The target is glucosamine 6-phosphate N-acetyltransferase from Rhabditida.

Target sequence: MPLIPSTVFESLSRNSENLLKMASSDLDVYPSKKLEALNLQAPEGFIVRPLKLADFENGYLELLAQLTEVGDVSVDEFKHRFLCMAFSNPQAYFITVIEDEKTKKIVASVSLVFEWKFIHKVGTRGRIEDVVVDKEYRGKGFAKLLNELAVQLAKNEGVYKLSLECTDELIPFYEKFGYKKDVNFLVLRF

Starting minibinder: SEFEEALEELLEEDSWARQVYRFIKELGGDPEVWNQLSDEEREVVYAAIDVLTSYVREKIARKRAQ

Co-folded model of the target and the binder:
């Protein structure tokens, strides 16, 4: 069996623009129906929706960079990770964004991530991650809205608990949603 | 078949199912495109098929419970 030449791999890299072509489609990272079922009112001038495959072009990674290190991410890397998330089965990634209707830019985001367990009768737990609001859009209640949305979505999907980690300064903010300080979060960085 | 019938109904009523179906068709339904995909890209298409199949089976289960 002949080996595939490296030039074929470069052609497949160019042909991963078939995935880019699909990225111009309206593929959501999770069914928007689950979000619509919450009946939350979007702020005037803004759209609250699932992250879309095409949002690589709408400033999503730039928004995340205000929160933490993102690094140099190619469009192909973004789309492959997005598709892995979108096609998790059962659904485990619920990334919701706020889009400014005038500029078409993503200005806030929340990630709700599920972990499948054997405990709690093969239950599912949820985590809130990567909450960010664009610095030019703070003070508009977006963090509150996205957190309320994520809590309701987690409840509707039947998780047995929802957790997050935050700085001490933010504990009072999250306690308003029913969270309680519990155990410590420890990190080992590599 | 029951599967094909449920799939058609699902695609008429569920926009996300249509998005997933379109993704599968464009990458898996054109032999020239399929033959050029890497193993990792083909695995993404199989994952999409599994997701859509699960939605169709869930729809069938709901119909049978009525």
């Amino acid at each position: 069996m002949p080996l595939i030449p490296s030039t074929v791999f470069e052609s497949l890299s160019r042909n991963s623009e078939n995935l880019l072509k699909m990225a111009s489609s309206d593929l959501d990272v999770y069914p928007s129906k689950k979000l619509e079922a919450l009946n939350l009112q979007a702020p005037e001038g803004f759209i609250v929706r699932p992250l879309k495959l095409a949002d690589f072009e709408n400033g999503y990674l730039e928004l995340l960079a205000q929160l933490t290190e993102v690094g140099d991410v190619s469009v192909d890397e973004f789309k492959h990770r997005f598709l892995c998330m979108a096609f998790s089965n059962p659904q485990a990634y619920f990334i919701t964004v706020i889009e400014d209707e005038k500029t078409k830019k993503i200005v806030a985001s929340v990630s709700l991530v599920f972990e499948w367990k054997f405990i709690h009768k093969v239950g599912t737990r949820g985590r809130i991650e990567d909450v960010v609001v664009d610095k030019e859009y703070r003070g508009k209640g977006f963090a509150k809205l996205l957190n309320e949305l994520a809590v309701q979505l987690a409840k509707n999907e039947g998780v047995y608990k929802l957790s997050l980690e935050c700085t001490d300064e933010l504990i009072p903010f999250y306690e308003k949603f029913g969270y309680k300080k519990d155990v410590n979060f420890l990190v080992l960085r590599f | 078949s029951e599967f094909e019938e449920a799939l058609e109904e699902l695609l008429e009523e569920d926009s996300w199912a249509r998005q997933v179906y379109r993704f599968i068709k464009e990458l898996g339904g054109d032999p020239e495109v399929w033959n050029q995909l890497s193993d990792e890209e083909r695995e993404v298409v199989y994952a999409a098929i599994d997701v859509l199949t699960s939605y169709v089976r869930e729809k069938i289960a709901r119909k049978r419970a009525q």

Every structure and change in binding described here is a computational prediction, not a measurement.

## Trial 1

Would E40R, in binder helix 4, likely compromise the hold on the target?

Result: Unlikely; the hold is predicted to tighten. Glu40 only grazes the target's His80, whereas Arg40 lies against it and forms a hydrogen bond, and the binder settles into a different position. Arginine's longer reach probably helps. This variant becomes the running best.

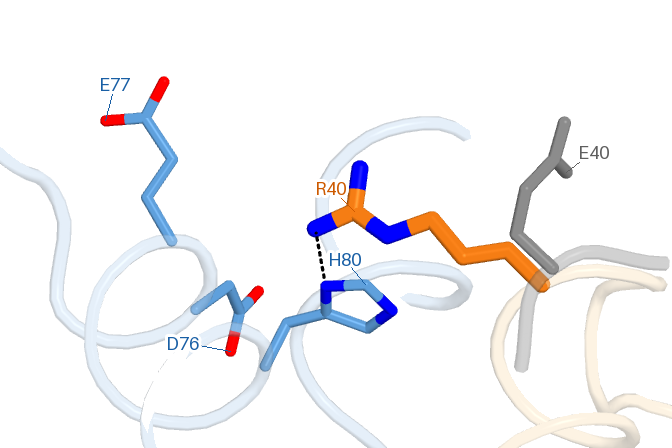
E40R near the target's Asp76, Glu77 and His80, with the old side chain gray, the new one orange and target residues blue. In every panel, a dashed line is a polar contact in that particular model; a bond that most other predictions lack is treated as absent in the text.

## Trial 2

What does L27K, in helix 2, do to binding?

Result: It enhances predicted binding and is carried forward. Leu27 rests on the target's Leu20, while Lys27 has no lasting partner, so the benefit is probably indirect. The binder repositions, and its Glu8 gains contact with the target's Leu12 and a hydrogen bond to the Ser13 backbone. This may outweigh losing the salt bridge from binder Asp14 to target Lys33 and bringing binder Glu4 near the like-charged target Glu10.

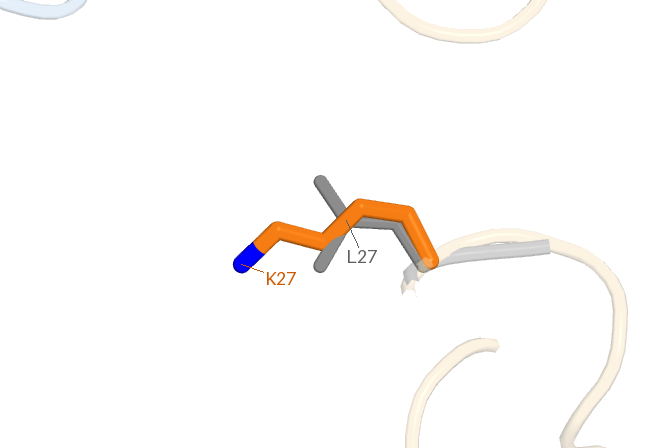
L27K, with the old binder overlaid on the new pose and no target residue close enough to draw.

## Trial 3

Where does R18F, in helix 2, stand relative to the running best?

Result: Far behind in predicted binding. Arg18 lies along the target's Leu19 and Leu20; Phe18 keeps Leu19 but trades Leu20 for Met22. Binder Glu8 also loses its hold on target Leu12 and the Ser13 backbone. A rigid ring may fit here less well than a flexible chain, despite the hydrophobic neighbors.

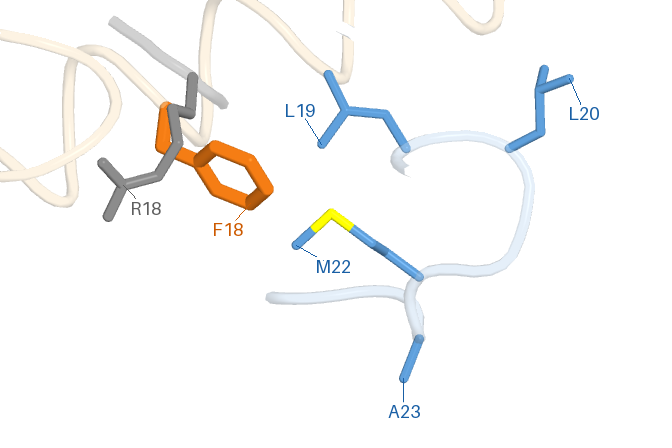
R18F with the target's Leu19, Leu20, Met22 and Ala23.

## Trial 4

If E4I, E8R, R22D and R40Q were adopted together, would they be worth keeping?

Result: No, predicted binding declines. In helix 1, Ile4 swaps an unfavorable approach to target Glu10 for contact with Val8, but Arg8 loses Glu8's contacts, including hydrogen bonds to target Ser13 and Ser16. Asp22 drops Arg22's hydrogen bond to the target's Ala23 backbone, while Gln40 preserves the interactions with target His80. The lost bonds are plausible causes, though no replacement is isolated.

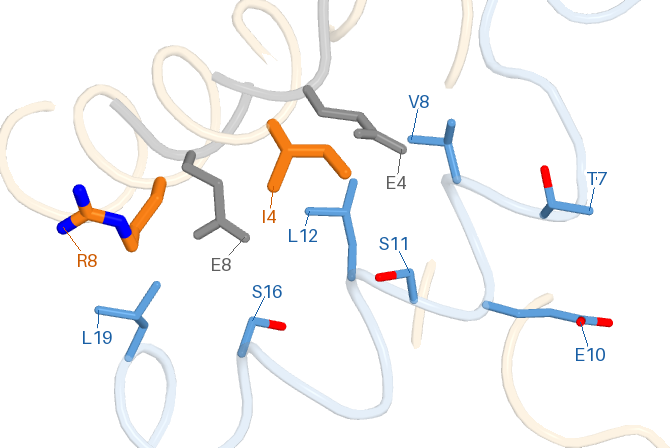
E8R and E4I near the target's Val8, Glu10, Leu12 and Ser16.

## Trial 5

Would combining E13K, D14E, Y46F and I49L likely weaken the hold?

Result: Yes, the predicted hold is far weaker, and the binder cannot be placed reliably. In the running best, Glu13's backbone hydrogen-bonds to target Lys33, which Asp14 just brushes. On helix 4, Tyr46 meets target Pro2, and Ile49 meets Ile4 and Pro5. Three replacements are chemically mild and one reverses a charge, but their effects cannot be separated.

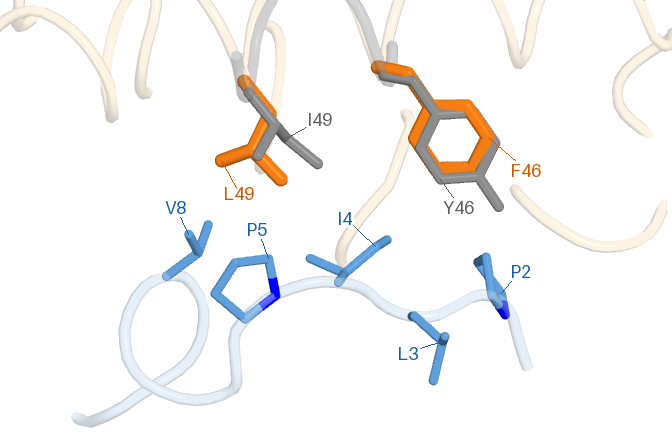
Y46F and I49L overlaid on the earlier pose, near the target's Pro2, Ile4 and Pro5.

## Trial 6

How does G28A, in helix 2, affect binding?

Result: It leaves predicted binding about the same and is not kept. Gly28 lightly touches the target's Ile4 and Phe9, and Ala28 sits just as loosely by Pro2 and Phe9. The extra methyl group seems to fit without adding useful contact.

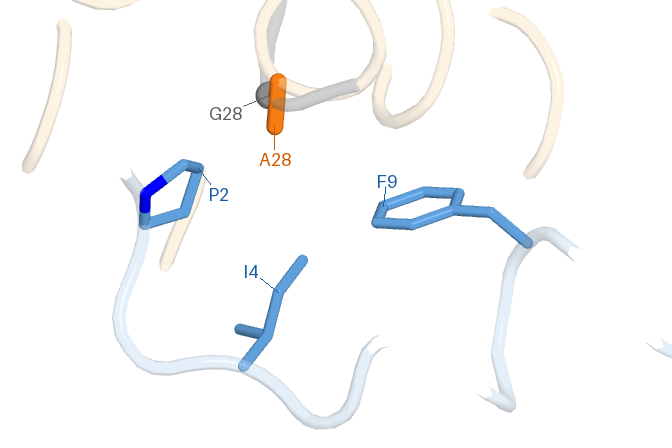
G28A with the target's Pro2, Ile4 and Phe9.

## Trial 7

Where does a variant with L11A, I24D, G29N and A48L stand against the running best?

Result: Far behind in predicted binding, with no dependable bound arrangement. Beforehand, binder Leu11 contacts target Leu12, Ile24 and Gly29 skim target Phe9, and Ala48 sits against target Phe87. Shrinking Leu11, putting a charge near hydrophobic residues, replacing a flexible glycine or crowding Phe87 could each contribute.

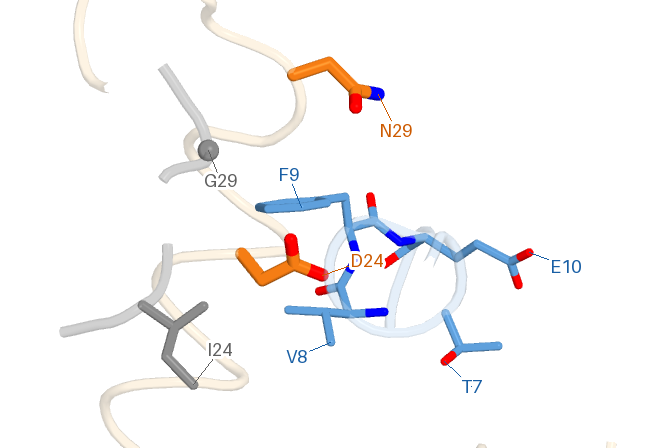
I24D and G29N overlaid on the earlier pose, near the target's Val8 and Phe9.

## Trial 8

If W16V were adopted in helix 2, would it be worth keeping?

Result: No, predicted binding falls sharply, and the model finds no convincing placement. Trp16 spreads across the target's Asp28, Tyr30, Pro31 and Gln91 and hydrogen-bonds to the Asp28 backbone. Valine has neither the broad ring nor a side-chain donor, so this lone replacement suggests that Trp16 is an anchor.

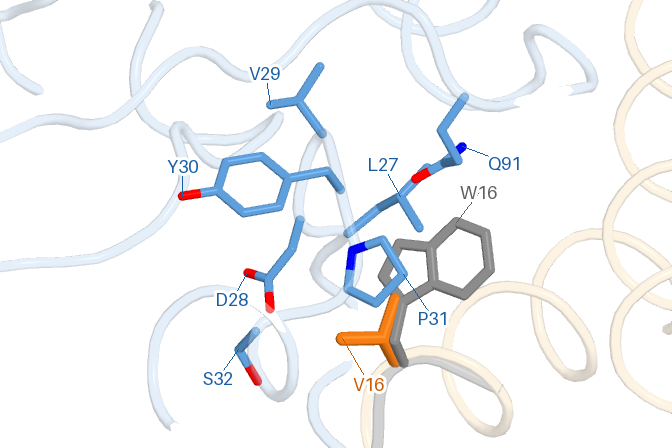
W16V overlaid on the earlier pose, near the target's Asp28, Tyr30, Pro31 and Gln91.

## Trial 9

Would K25R, in helix 2, likely loosen the hold?

Result: Unlikely; the predicted hold stays about the same. Lys25 leans on the target's Phe9, whereas Arg25 forms a salt bridge with Glu17. One interaction apparently offsets the other, and the running best is unchanged.

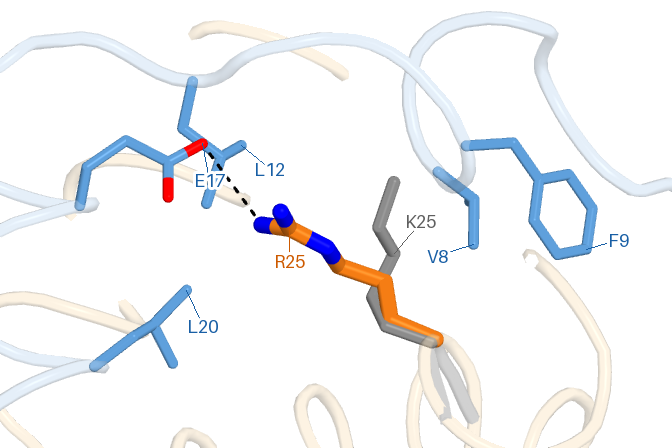
K25R with the target's Phe9 and Glu17.

## Trial 10

What effect does R18E have on binding?

Result: It impairs predicted binding. Glu18 gives up the target's Leu19 and Leu20 for Met22. Binder Glu4 gains a salt bridge with target Arg14, but Glu8 loses its links to target Leu12 and Ser13. Phe18 also disturbs those links, so Arg18 may help keep helix 1 seated.

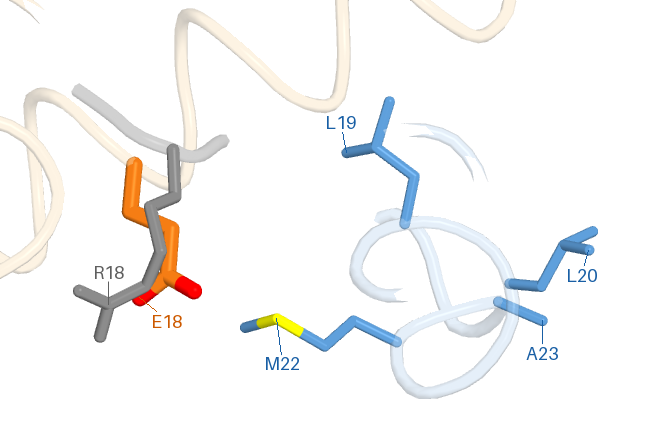
R18E with the target's Leu19, Leu20, Met22 and Ala23.

## Trial 11

How does R22L, in helix 2, compare with the running best?

Result: It falls behind in predicted binding. Arg22 hydrogen-bonds to the target's Ala23 backbone and lies against Ser25; Leu22 merely rests against Ala23. The binder moves, its Tyr21 gaining contact with target Phe9 while Glu8 loses its bonds to target Ser13. Like aspartate earlier, leucine cannot donate a side-chain hydrogen bond, which may explain the decline.

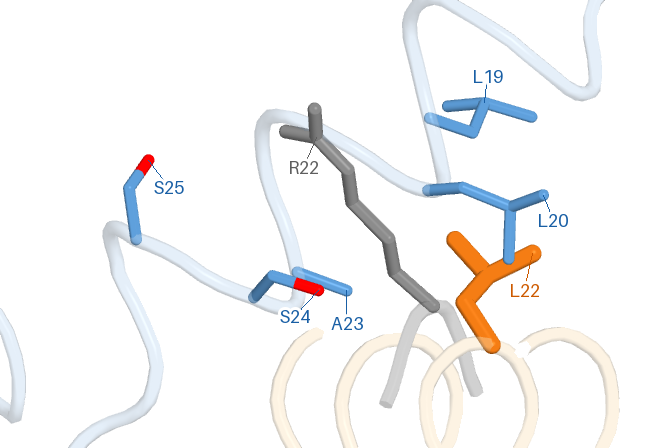
R22L with the target's Ala23, Ser24 and Ser25.

## Trial 12

If K25R were adopted with V44I, A47K and K59Y in helix 4, would the set be worth keeping?

Result: Yes, predicted binding improves, and this becomes the running best. Val44 contacts the target's Leu83 and Phe87, and the larger Ile44 also reaches His80 and Cys84. Arg25 again pairs with target Glu17, and binder Asp50 gains a backbone hydrogen bond to target Asn89. Position 47 still only brushes Phe87, and position 59 still has no stable partner. Fuller packing by Ile44 is a plausible explanation, but it is not tested alone.

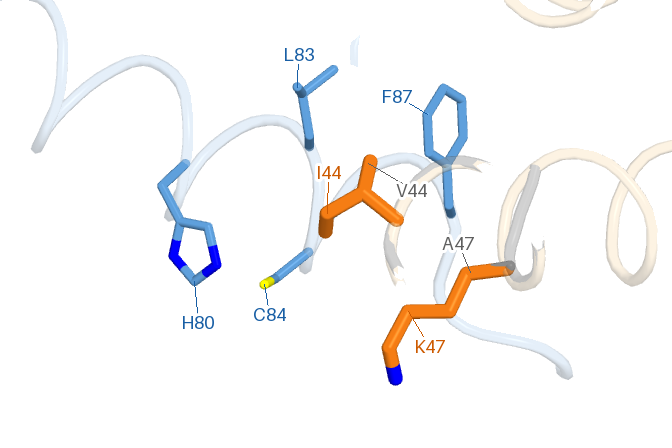
V44I and A47K with the target's His80, Leu83, Cys84 and Phe87.

## Trial 13

Would S54T, in helix 4, likely compromise the hold?

Result: Unlikely; the predicted hold barely changes. Both side chains offer a hydroxyl that hydrogen-bonds to the target's Asn89. Threonine adds some contact with that residue without evident benefit, so Ser54 stays.

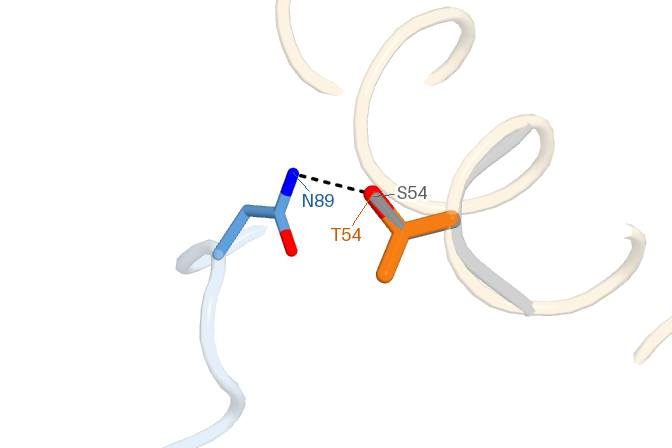
S54T with the target's Asn89.

## Trial 14

What does F23V, in helix 2, do to binding?

Result: It weakens predicted binding. Phe23 spans the target's Leu83 and Phe87, while the smaller Val23 reaches only Phe87, probably leaving this hydrophobic patch underfilled. In helix 1, Leu11 also loses target Leu12, and Glu12 loses its hydrogen bond to target Asn15.

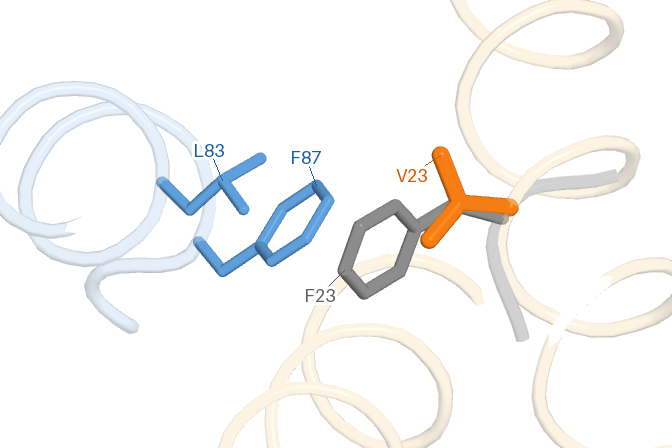
F23V with the target's Leu83 and Phe87.

## Trial 15

Where do W16Y, R40L, I44A and K47A together leave the binder relative to the running best?

Result: Far behind in predicted binding. Tyr16 still covers the target's Asp28, Tyr30 and Pro31, but its hydrogen bond goes to the backbone of Ala86 instead of Asp28. Leu40 touches target His80 without bonding to it, and Ala44 retains only target Leu83, although Ala47 now settles against Phe87. The combined losses probably outweigh the gains, with no single replacement shown to be responsible.

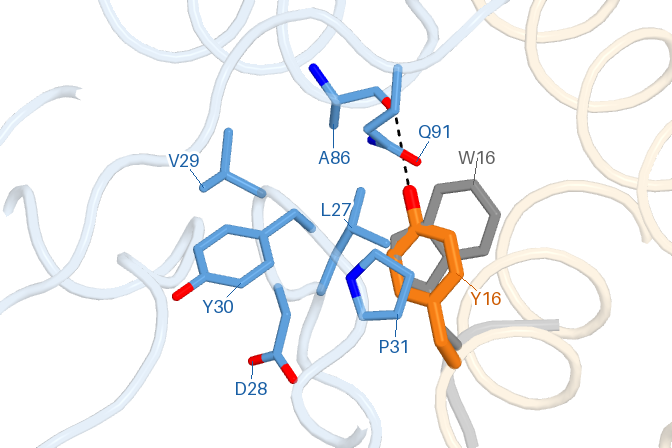
W16Y near the target's Asp28, Tyr30, Pro31 and Ala86.

## The best design

The best design comes from trial 12 and carries K25R, L27K, E40R, V44I, A47K and K59Y. Its interface is modelled with confidence, and it is predicted to bind far better than the starting design.

Final sequence: SEFEEALEELLEEDSWARQVYRFIREKGGDPEVWNQLSDREREIVYKAIDVLTSYVREYIARKRAQ

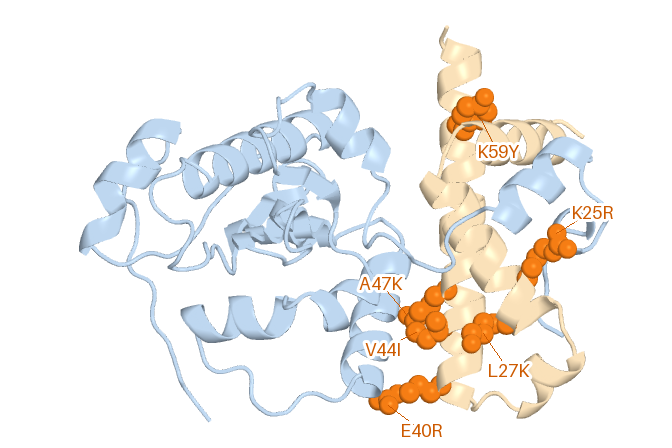
The final complex, with the target pale blue, the binder pale orange and side chains that differ from the start as orange spheres.

## What this target wants

The predictions favor tryptophan at binder position 16, covering the target's loop from Asp28 to Pro31 and bonding to its backbone. They also favor ample hydrophobic side chains around target Leu83 and Phe87, supplied by binder Phe23 and probably Ile44.

Long polar side chains suit the surrounding positions: Arg40 for target His80, Arg22 for the target's Ala23 backbone, and Arg18 beside target Leu19. Binder Glu8's hydrogen bonds to target Ser13 and Ser16 appear worth preserving, and lysine is preferred to leucine at position 27 despite making no lasting contact. There is latitude for lysine or arginine at 25, glycine or alanine at 28, and serine or threonine at 54.

The predictions argue against shrinking binder Trp16 or Phe23 to valine, replacing Arg18 with phenylalanine or glutamate, and giving up the hydrogen-bond donor at position 22.